The binder covers a surface of a UTRA domain-containing protein from Erysipelotrichaceae that combines the edge of a β-sheet with a neighbouring loop and helix rich in aromatic side chains. It is a 67-residue minibinder that lays one strand along that edge and rests its helices alongside. All structures and binding outcomes here come from computer prediction, and none has been measured in an experiment.

Target sequence: MYRIKRLYYLDGKPYIYFTHYLPGNIKLDHIEDDNAFSIYMQLYKNKQFISNFHDEFYIEEPEEYILKALELEKGPLLGRKRMTYNENGEVIEVSFAQYNTKIHHYVIDYQA

Starting binder: QIDVREAARLLRNPDFEEILKKMSDKELKQLKRALQKLEAGNPDGELRQRVSIYRDGDDRPIFVYEN

Structure prediction before any mutation:
Amino acid sequence: MYRIKRLYYLDGKPYIYFTHYLPGNIKLDHIEDDNAFSIYMQLYKNKQFISNFHDEFYIEEPEEYILKALELEKGPLLGRKRMTYNENGEVIEVSFAQYNTKIHHYVIDYQA
Amino acid sequence: QIDVREAARLLRNPDFEEILKKMSDKELKQLKRALQKLEAGNPDGELRQRVSIYRDGDDRPIFVYEN
């Protein structure tokens, strides 16, 4: 199993801290300097075709290292757990995210 | 030209592999950026990232990437 930690900056400000858990048989392509790294593209390149997500949102007190990475003194923060499923109903990735919603709120657009 | 909705649709398209083979470098970069926004919750603005990859149970990263 791989653990991938990512810090997203939005317009130069530290915005989201991610922790991803991937199966150990996933081959990661991290060599290209000009390409944006994408977990979903890595899953696709490994023949894991995404079918749907399951998202859980909650308010959490993050660990100190997450606060430091986000340049915050304290929480709480918006947390998200995402489970990514392939076409066979198998979980192919689990991620945990902590958002600084003072930088940008979370937006969800549903199709009715 | 490739937004979050288009990126999500392409991920579910059974012909996506053939579509990828025909994409220019510019289009592929646009797709990767849209996938990052799909992951992040589609914020307004420019996303940049720092990536650290760890093996199972290891506290030291095996790779660090900043884009």
């Amino acid at each position: 199993m791989y653990r991938i930690k990512r810090l997203y900056y939005l317009d130069g400000k530290p915005y989201i801290y991610f922790t991803h858990y991937l199966p150990g048989n996933i081959k990661l392509d991290h060599i290209e300097d000009d390409n944006a790294f994408s977990i979903y593209m890595q899953l696709y390149k490994n023949k894991q075709f995404i079918s749907n997500f399951h998202d859980e949102f909650y308010i959490e007190e993050p660990e100190e290292y997450i606060l430091k990475a986000l340049e915050l003194e304290k929480g709480p923060l918006l947390g998200r757990k995402r489970m990514t499923y392939n076409e066979n109903g198998e979980v192919i990735e689990v991620s945990f995210a902590q958002y600084n919603t003072k930088i940008h709120h979370y937006v969800i657009d549903y199709q009715a | 030209q490739i937004d979050v909705r288009e990126a999500a649709r392409l991920l579910r398209n059974p012909d996506f592999e053939e579509i990828l083979k025909k994409m220019s470098d510019k289009e592929l970069k646009q797709l990767k950026r849209a996938l990052q926004k799909l992951e992040a919750g589609n914020p307004d603005g420019e996303l940049r990232q720092r990536v650290s990859i760890y093996r199972d149970g290891d506290d030291r990263p095996i790779f660090v990437y900043e884009n």

Each trial alters the incumbent, the best design up to that point. Changes always refer to binder positions.

## Trial 1: Q49S

Binder Gln49, in the first strand, hydrogen-bonds to target Arg6 and the Phe37 backbone and lies against Tyr8 and Phe37. With serine there, predicted binding is improved, and this design becomes the incumbent. Ser49 touches only target Arg6 and Tyr8, but the binder's third helix gains contacts with target Ala36 and Ser38. The smaller side chain may let that helix settle closer.

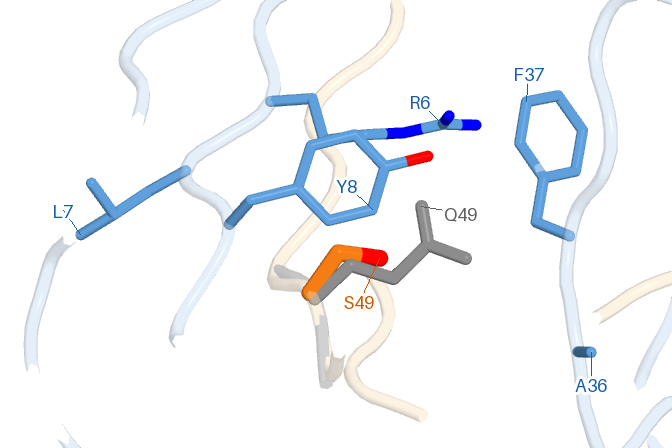
Q49S among target Arg6, Tyr8 and Phe37, with the old side chain gray, the new one orange and target residues blue. Only one of the repeated predictions is pictured each time, with dashes for its possible hydrogen bonds; the discussion ignores those that don't recur across predictions.

## Trial 2: D15K

Asp15, in the binder's second helix, makes no lasting contact with the target. Reversing its charge leaves predicted binding essentially unchanged, and the incumbent stays. Lysine finds no partner either, which probably explains why the charge matters little.

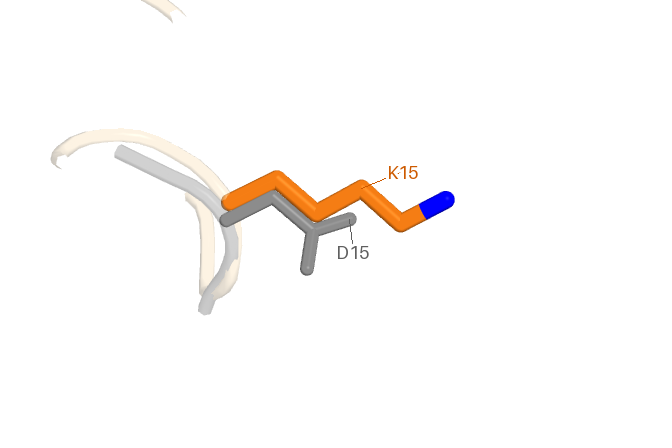
D15K, with no target residue near enough to be drawn.

## Trial 3: R33N

From the binder's third helix, Arg33 hydrogen-bonds to the backbone of target Asn35 and rests on Ala36. Computed binding holds about level, so the change is not kept. Asparagine only grazes target Ala36, suggesting that the arginine's contacts contribute little.

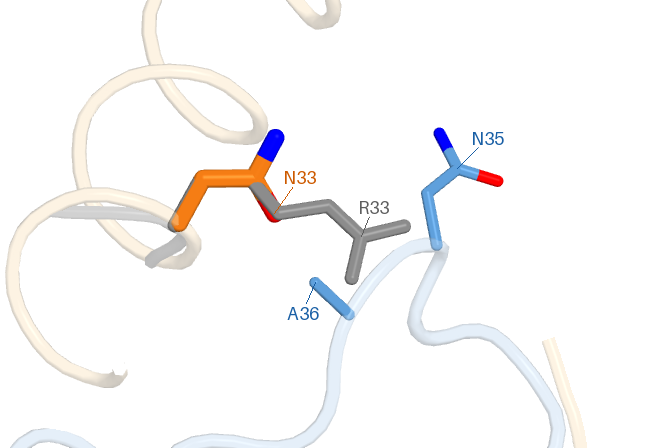
R33N beside target Asn35 and Ala36.

## Trial 4: E17D and F63Y

Binder Glu17, in the second helix, forms a salt bridge with target Lys47 and a backbone hydrogen bond to Tyr44. Binder Phe63, in the second strand, touches target Ile31. Computed binding goes up, and both changes enter the incumbent.

Asp17 keeps the backbone bond but loses the salt bridge. Tyr63 contacts target Ile31 and Glu32 and hydrogen-bonds to the Ile31 backbone. Binder Leu11 and Asn13 also engage the target helix around Tyr44. The added hydroxyl is a plausible cause, though this trial cannot separate the two changes.

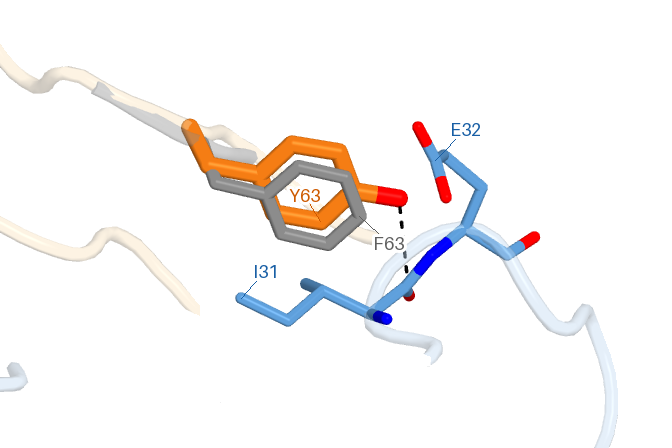
F63Y beside target Ile31 and Glu32.

## Trial 5: L11W and V51I

Leu11, in the binder's first helix, sits against target Tyr40 and Tyr44, while Val51, in its first strand, meets target Arg6 and Phe37. Predicted binding is reduced, and the pair is dropped. Ile51 keeps valine's partners. Trp11 additionally reaches target Ile50, but binder Asn13 and Pro14 lose their backbone bonds to target Tyr44. The large ring may displace that segment, although either change could be responsible.

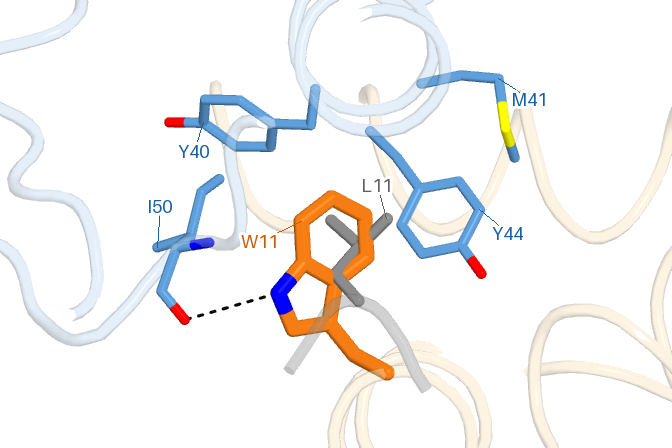
L11W among target Tyr40, Met41, Tyr44 and Ile50.

## Trial 6: Y63F

This change removes the hydroxyl from binder Tyr63, which touches target Ile31 and Glu32 and bonds to the Ile31 backbone. Computed binding goes down, so tyrosine stays. Phenylalanine retains both neighbours but loses the hydrogen bond, and binder Leu11, Asn13 and Pro14 shed contacts too. Since Asp17 is present in both designs, the comparison supports a contribution from the hydroxyl itself.

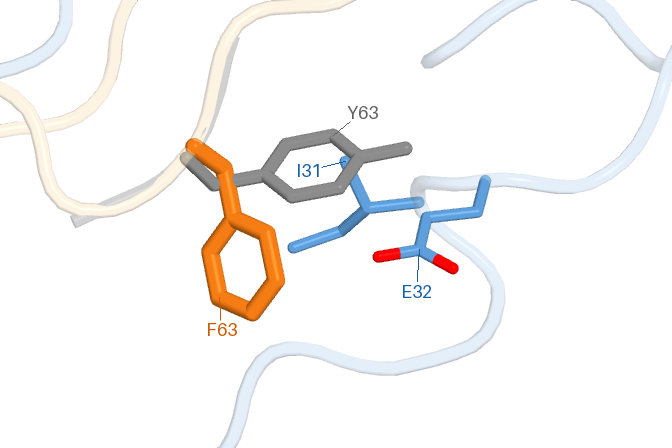
Y63F next to target Ile31 and Glu32.

## Trial 7: S52F

Binder Ser52 pairs with target Lys5, backbone to backbone, along the sheet edge. The substitution reduces predicted binding and is discarded. Phe52 preserves the pairing, but its ring gains no target partner. Binder residues 11, 13 and 14 lose contacts with the target helix, for reasons the local contacts do not reveal.

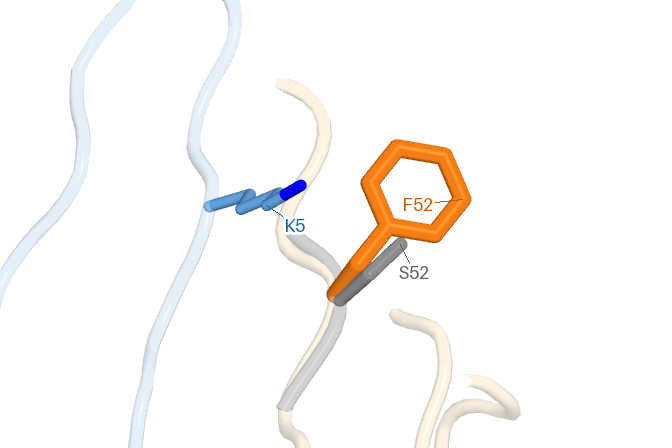
S52F opposite target Lys5.

## Trial 8: R55Y and I62Y

Binder Arg55, in the first strand, and Ile62, in the second, both lie against target Tyr2, and the arginine also hydrogen-bonds to it. With two tyrosines, computed binding goes down, and neither is retained. Tyr55 touches target Tyr2 without the hydrogen bond. Tyr62 instead meets target Tyr21, Leu22, Pro23 and Glu93, while binder Leu11 loses both its aromatic partners. The new contacts may come at the cost of the original fit.

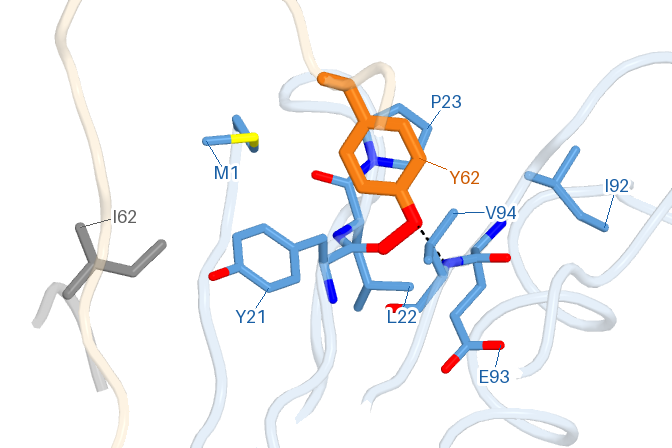
I62Y near target Tyr21, Leu22, Pro23 and Glu93, with the old binder superimposed on the new pose.

## Trial 9: K32Q and R55Y

Lys32, in the binder's third helix, rests on target Ala36 and Ser38, and binder Arg55 touches and bonds to target Tyr2. The incumbent stays, because predicted binding is reduced. Gln32 keeps target Ala36 and hydrogen-bonds to Ser38, whereas Tyr55 leaves Tyr2 and only brushes Arg3. R55Y is common to this trial and the previous one, which makes it a suspect, but it is not tested alone.

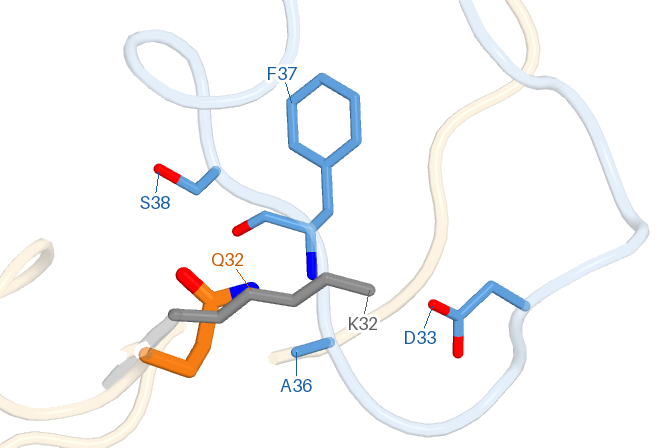
K32Q near target Ala36, Phe37 and Ser38.

## Trial 10: R12L

Arg12, in the binder's first helix, makes only glancing contact with target Phe49, Ile50, Ser51 and Glu87. Computed binding goes down sharply, and the change is rejected. Leucine skims target Ile50 and Ser51, and binder residues 11, 13 and 14 lose their hold on target Tyr44. Arginine's charge near target Glu87 may help position this segment, but such light contacts do not explain so large an effect.

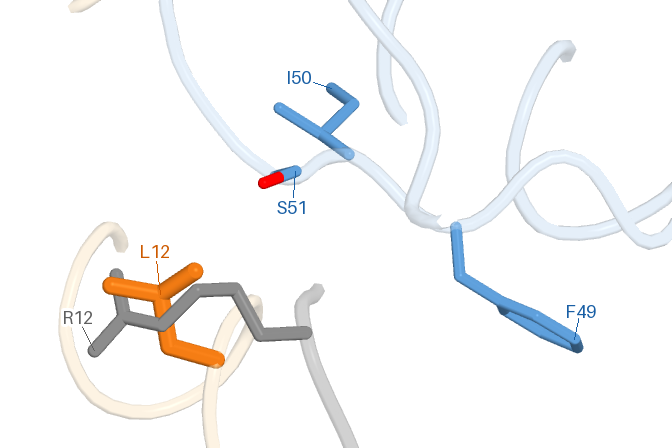
R12L near target Phe49, Ile50 and Ser51.

## Trial 11: A40F

Ala40, at the end of the binder's third helix, hydrogen-bonds through its backbone to target Tyr99. Phenylalanine reduces predicted binding and is not carried forward. It keeps that bond and nestles against target Tyr8, Ile16 and Phe18, yet binder Leu11, Pro14 and Leu20 each lose a contact. Making room for the ring probably disturbs the fit elsewhere.

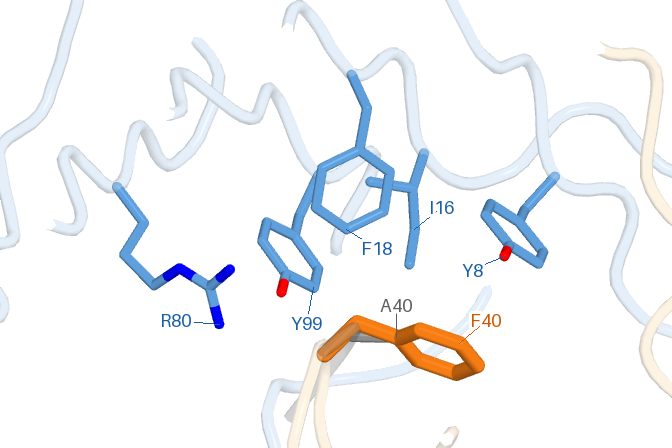
A40F among target Tyr8, Ile16, Phe18 and Tyr99.

## Trial 12: R50K and Y65F

Binder Arg50 pairs through its backbone with target Leu7. Tyr65, in the binder's second strand, touches target Asp34 and Phe37 and hydrogen-bonds to the backbones of Asp34 and Asn35. Predicted binding is improved, making this the new incumbent.

Lys50 keeps the pairing and both touches and hydrogen-bonds to target Tyr9. Phe65 lies against target Ile31 and Phe37, and binder Asn67 gains contacts with target Ala36 and Phe37. Losing the hydroxyl may free the ring to take a more hydrophobic position, but the credit cannot be divided between the changes.

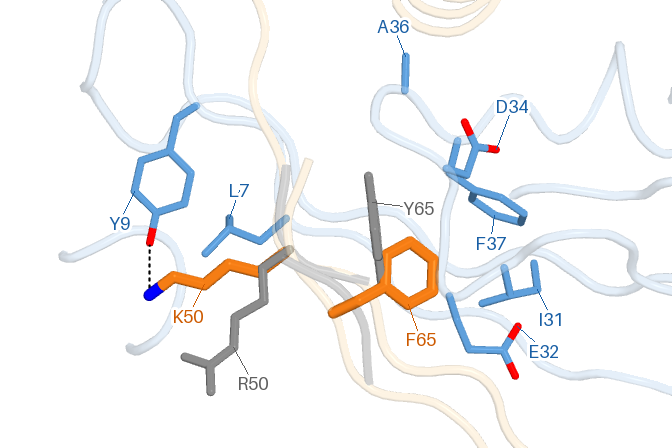
Y65F and R50K, with target Leu7, Tyr9, Ile31 and Phe37.

## Trial 13: L47H

Leu47, at the start of the binder's first strand, lies against target Tyr8 and Leu10. Computed binding goes down with histidine, so leucine remains. His47 touches only target Tyr8, and binder Glu39 loses its hydrogen bond to that tyrosine. A flat, polar ring seems a poorer match for this hydrophobic patch.

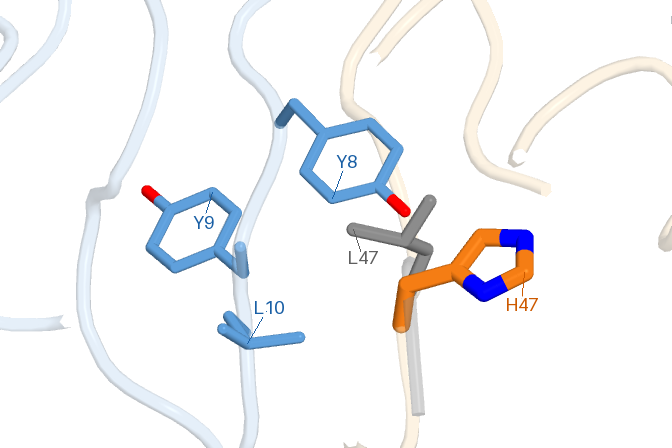
L47H beside target Tyr8, Tyr9 and Leu10.

## Trial 14: P14F and F16W

In the binder's second helix, Pro14 touches target Phe49 and makes a backbone bond to Tyr44, which binder Phe16 also contacts. Predicted binding is reduced, and both changes are set aside. Trp16 reaches target Met41 as well as Tyr44, but Phe14 has no lasting partner, and binder residues 11 to 13 lose contacts. Proline's rigidity may shape this turn, though the tryptophan could also be at fault.

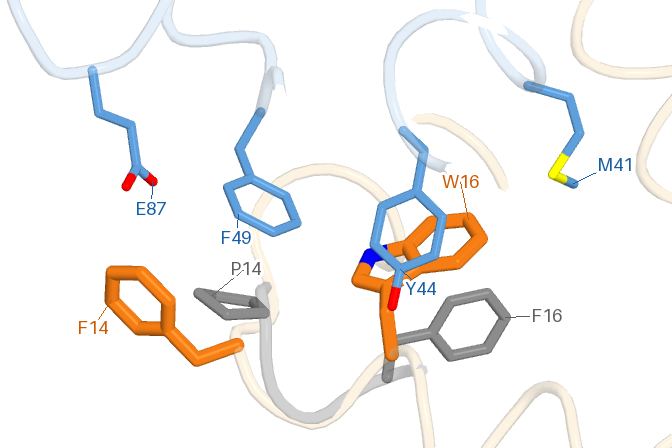
F16W and P14F near target Met41, Tyr44 and Phe49.

## Trial 15: N13S and Q36S

Asn13, in a binder loop, makes a backbone bond to target Tyr44. Gln36, in the binder's third helix, touches target Tyr8 and bonds to the Phe37 backbone. Computed binding hardly moves, and the incumbent stands. Ser36 keeps both interactions, while Ser13 loses contact. New hydrogen bonds from binder Ser49 and Asn67 to target Arg6 may offset the losses around the loop.

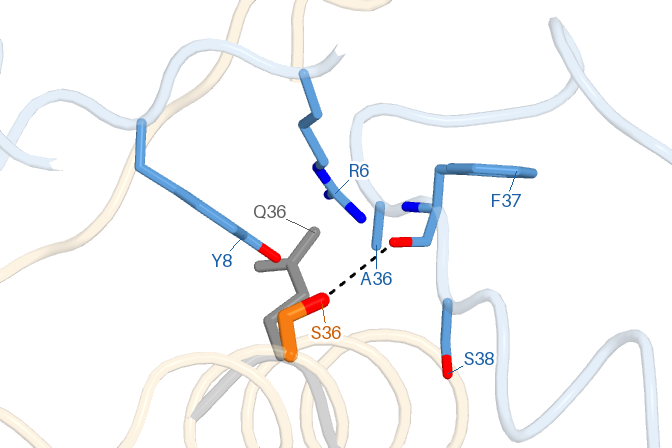
Q36S among target Arg6, Tyr8 and Phe37.

## Trial 16: L35E and I53R

Binder Leu35, in the third helix, contacts target Ser38, Tyr40 and Met41. Binder Ile53, in the first strand, meets target Ile4, Leu28 and Phe37. Predicted binding is greatly reduced, and the pair is rejected. The binder shifts on the target, with Glu35 hydrogen-bonding to target Ser38 and Arg53 forming a salt bridge with target Glu32. Both hydrophobic clusters are lost, probably because charged groups are costly to bury, though their separate effects are unknown.

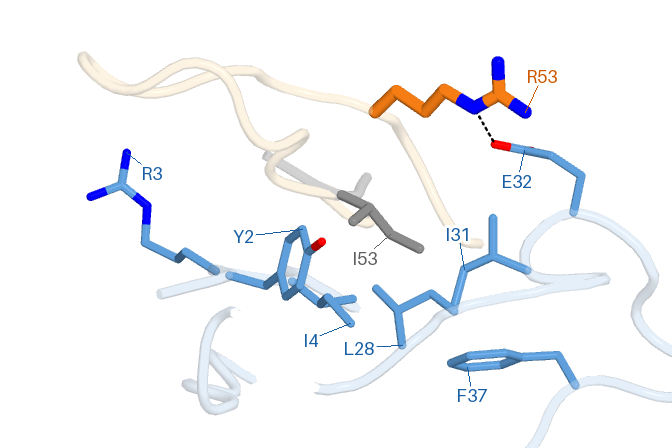
I53R among target Ile4, Leu28, Glu32 and Phe37.

## What the target wants

The best design comes from trial 12 and carries E17D, Q49S, R50K, F63Y and Y65F. Its predicted binding is greatly improved over the start, and its interface is modelled with confidence.

Final binder: QIDVREAARLLRNPDFDEILKKMSDKELKQLKRALQKLEAGNPDGELRSKVSIYRDGDDRPIYVFEN

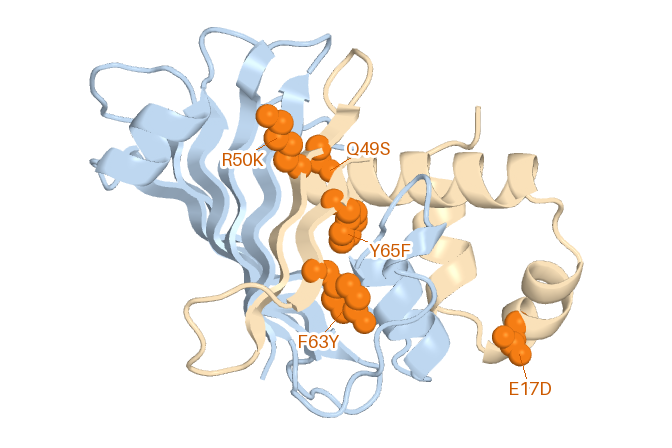
The final complex, with the target pale blue, the binder pale orange and side chains that differ from the start as orange spheres.

The predictions favor a binder strand, residues 48 to 54, paired with the target edge from Arg3 to Tyr9. Along it they favor hydrophobic Leu47 against target Tyr8 and Leu10, a small Ser49, and Ile53 against target Ile4, Leu28 and Phe37. Near target Ile31 they favor tyrosine at binder position 63, although its hydrogen bond is not evident in the final model. Phe65 and Lys50 are supported as a pair.

Binder Leu11, Phe16, Leu20 and Leu35 cover the target helix bearing Tyr40, Met41 and Tyr44. Arginine is strongly preferred to leucine at binder position 12, and Pro14 appears worth keeping. Binder Glu39 forms a salt bridge with target Arg6, though it is never varied. Positions 15 and 33 tolerate the substitutions tried.

The predictions argue against phenylalanine at binder positions 40 and 52, and against charging positions 35 and 53 together. Larger aromatic side chains often add local contacts while the binder loses others around target Tyr44, so preserving the whole fit appears to matter more than enlarging any one contact.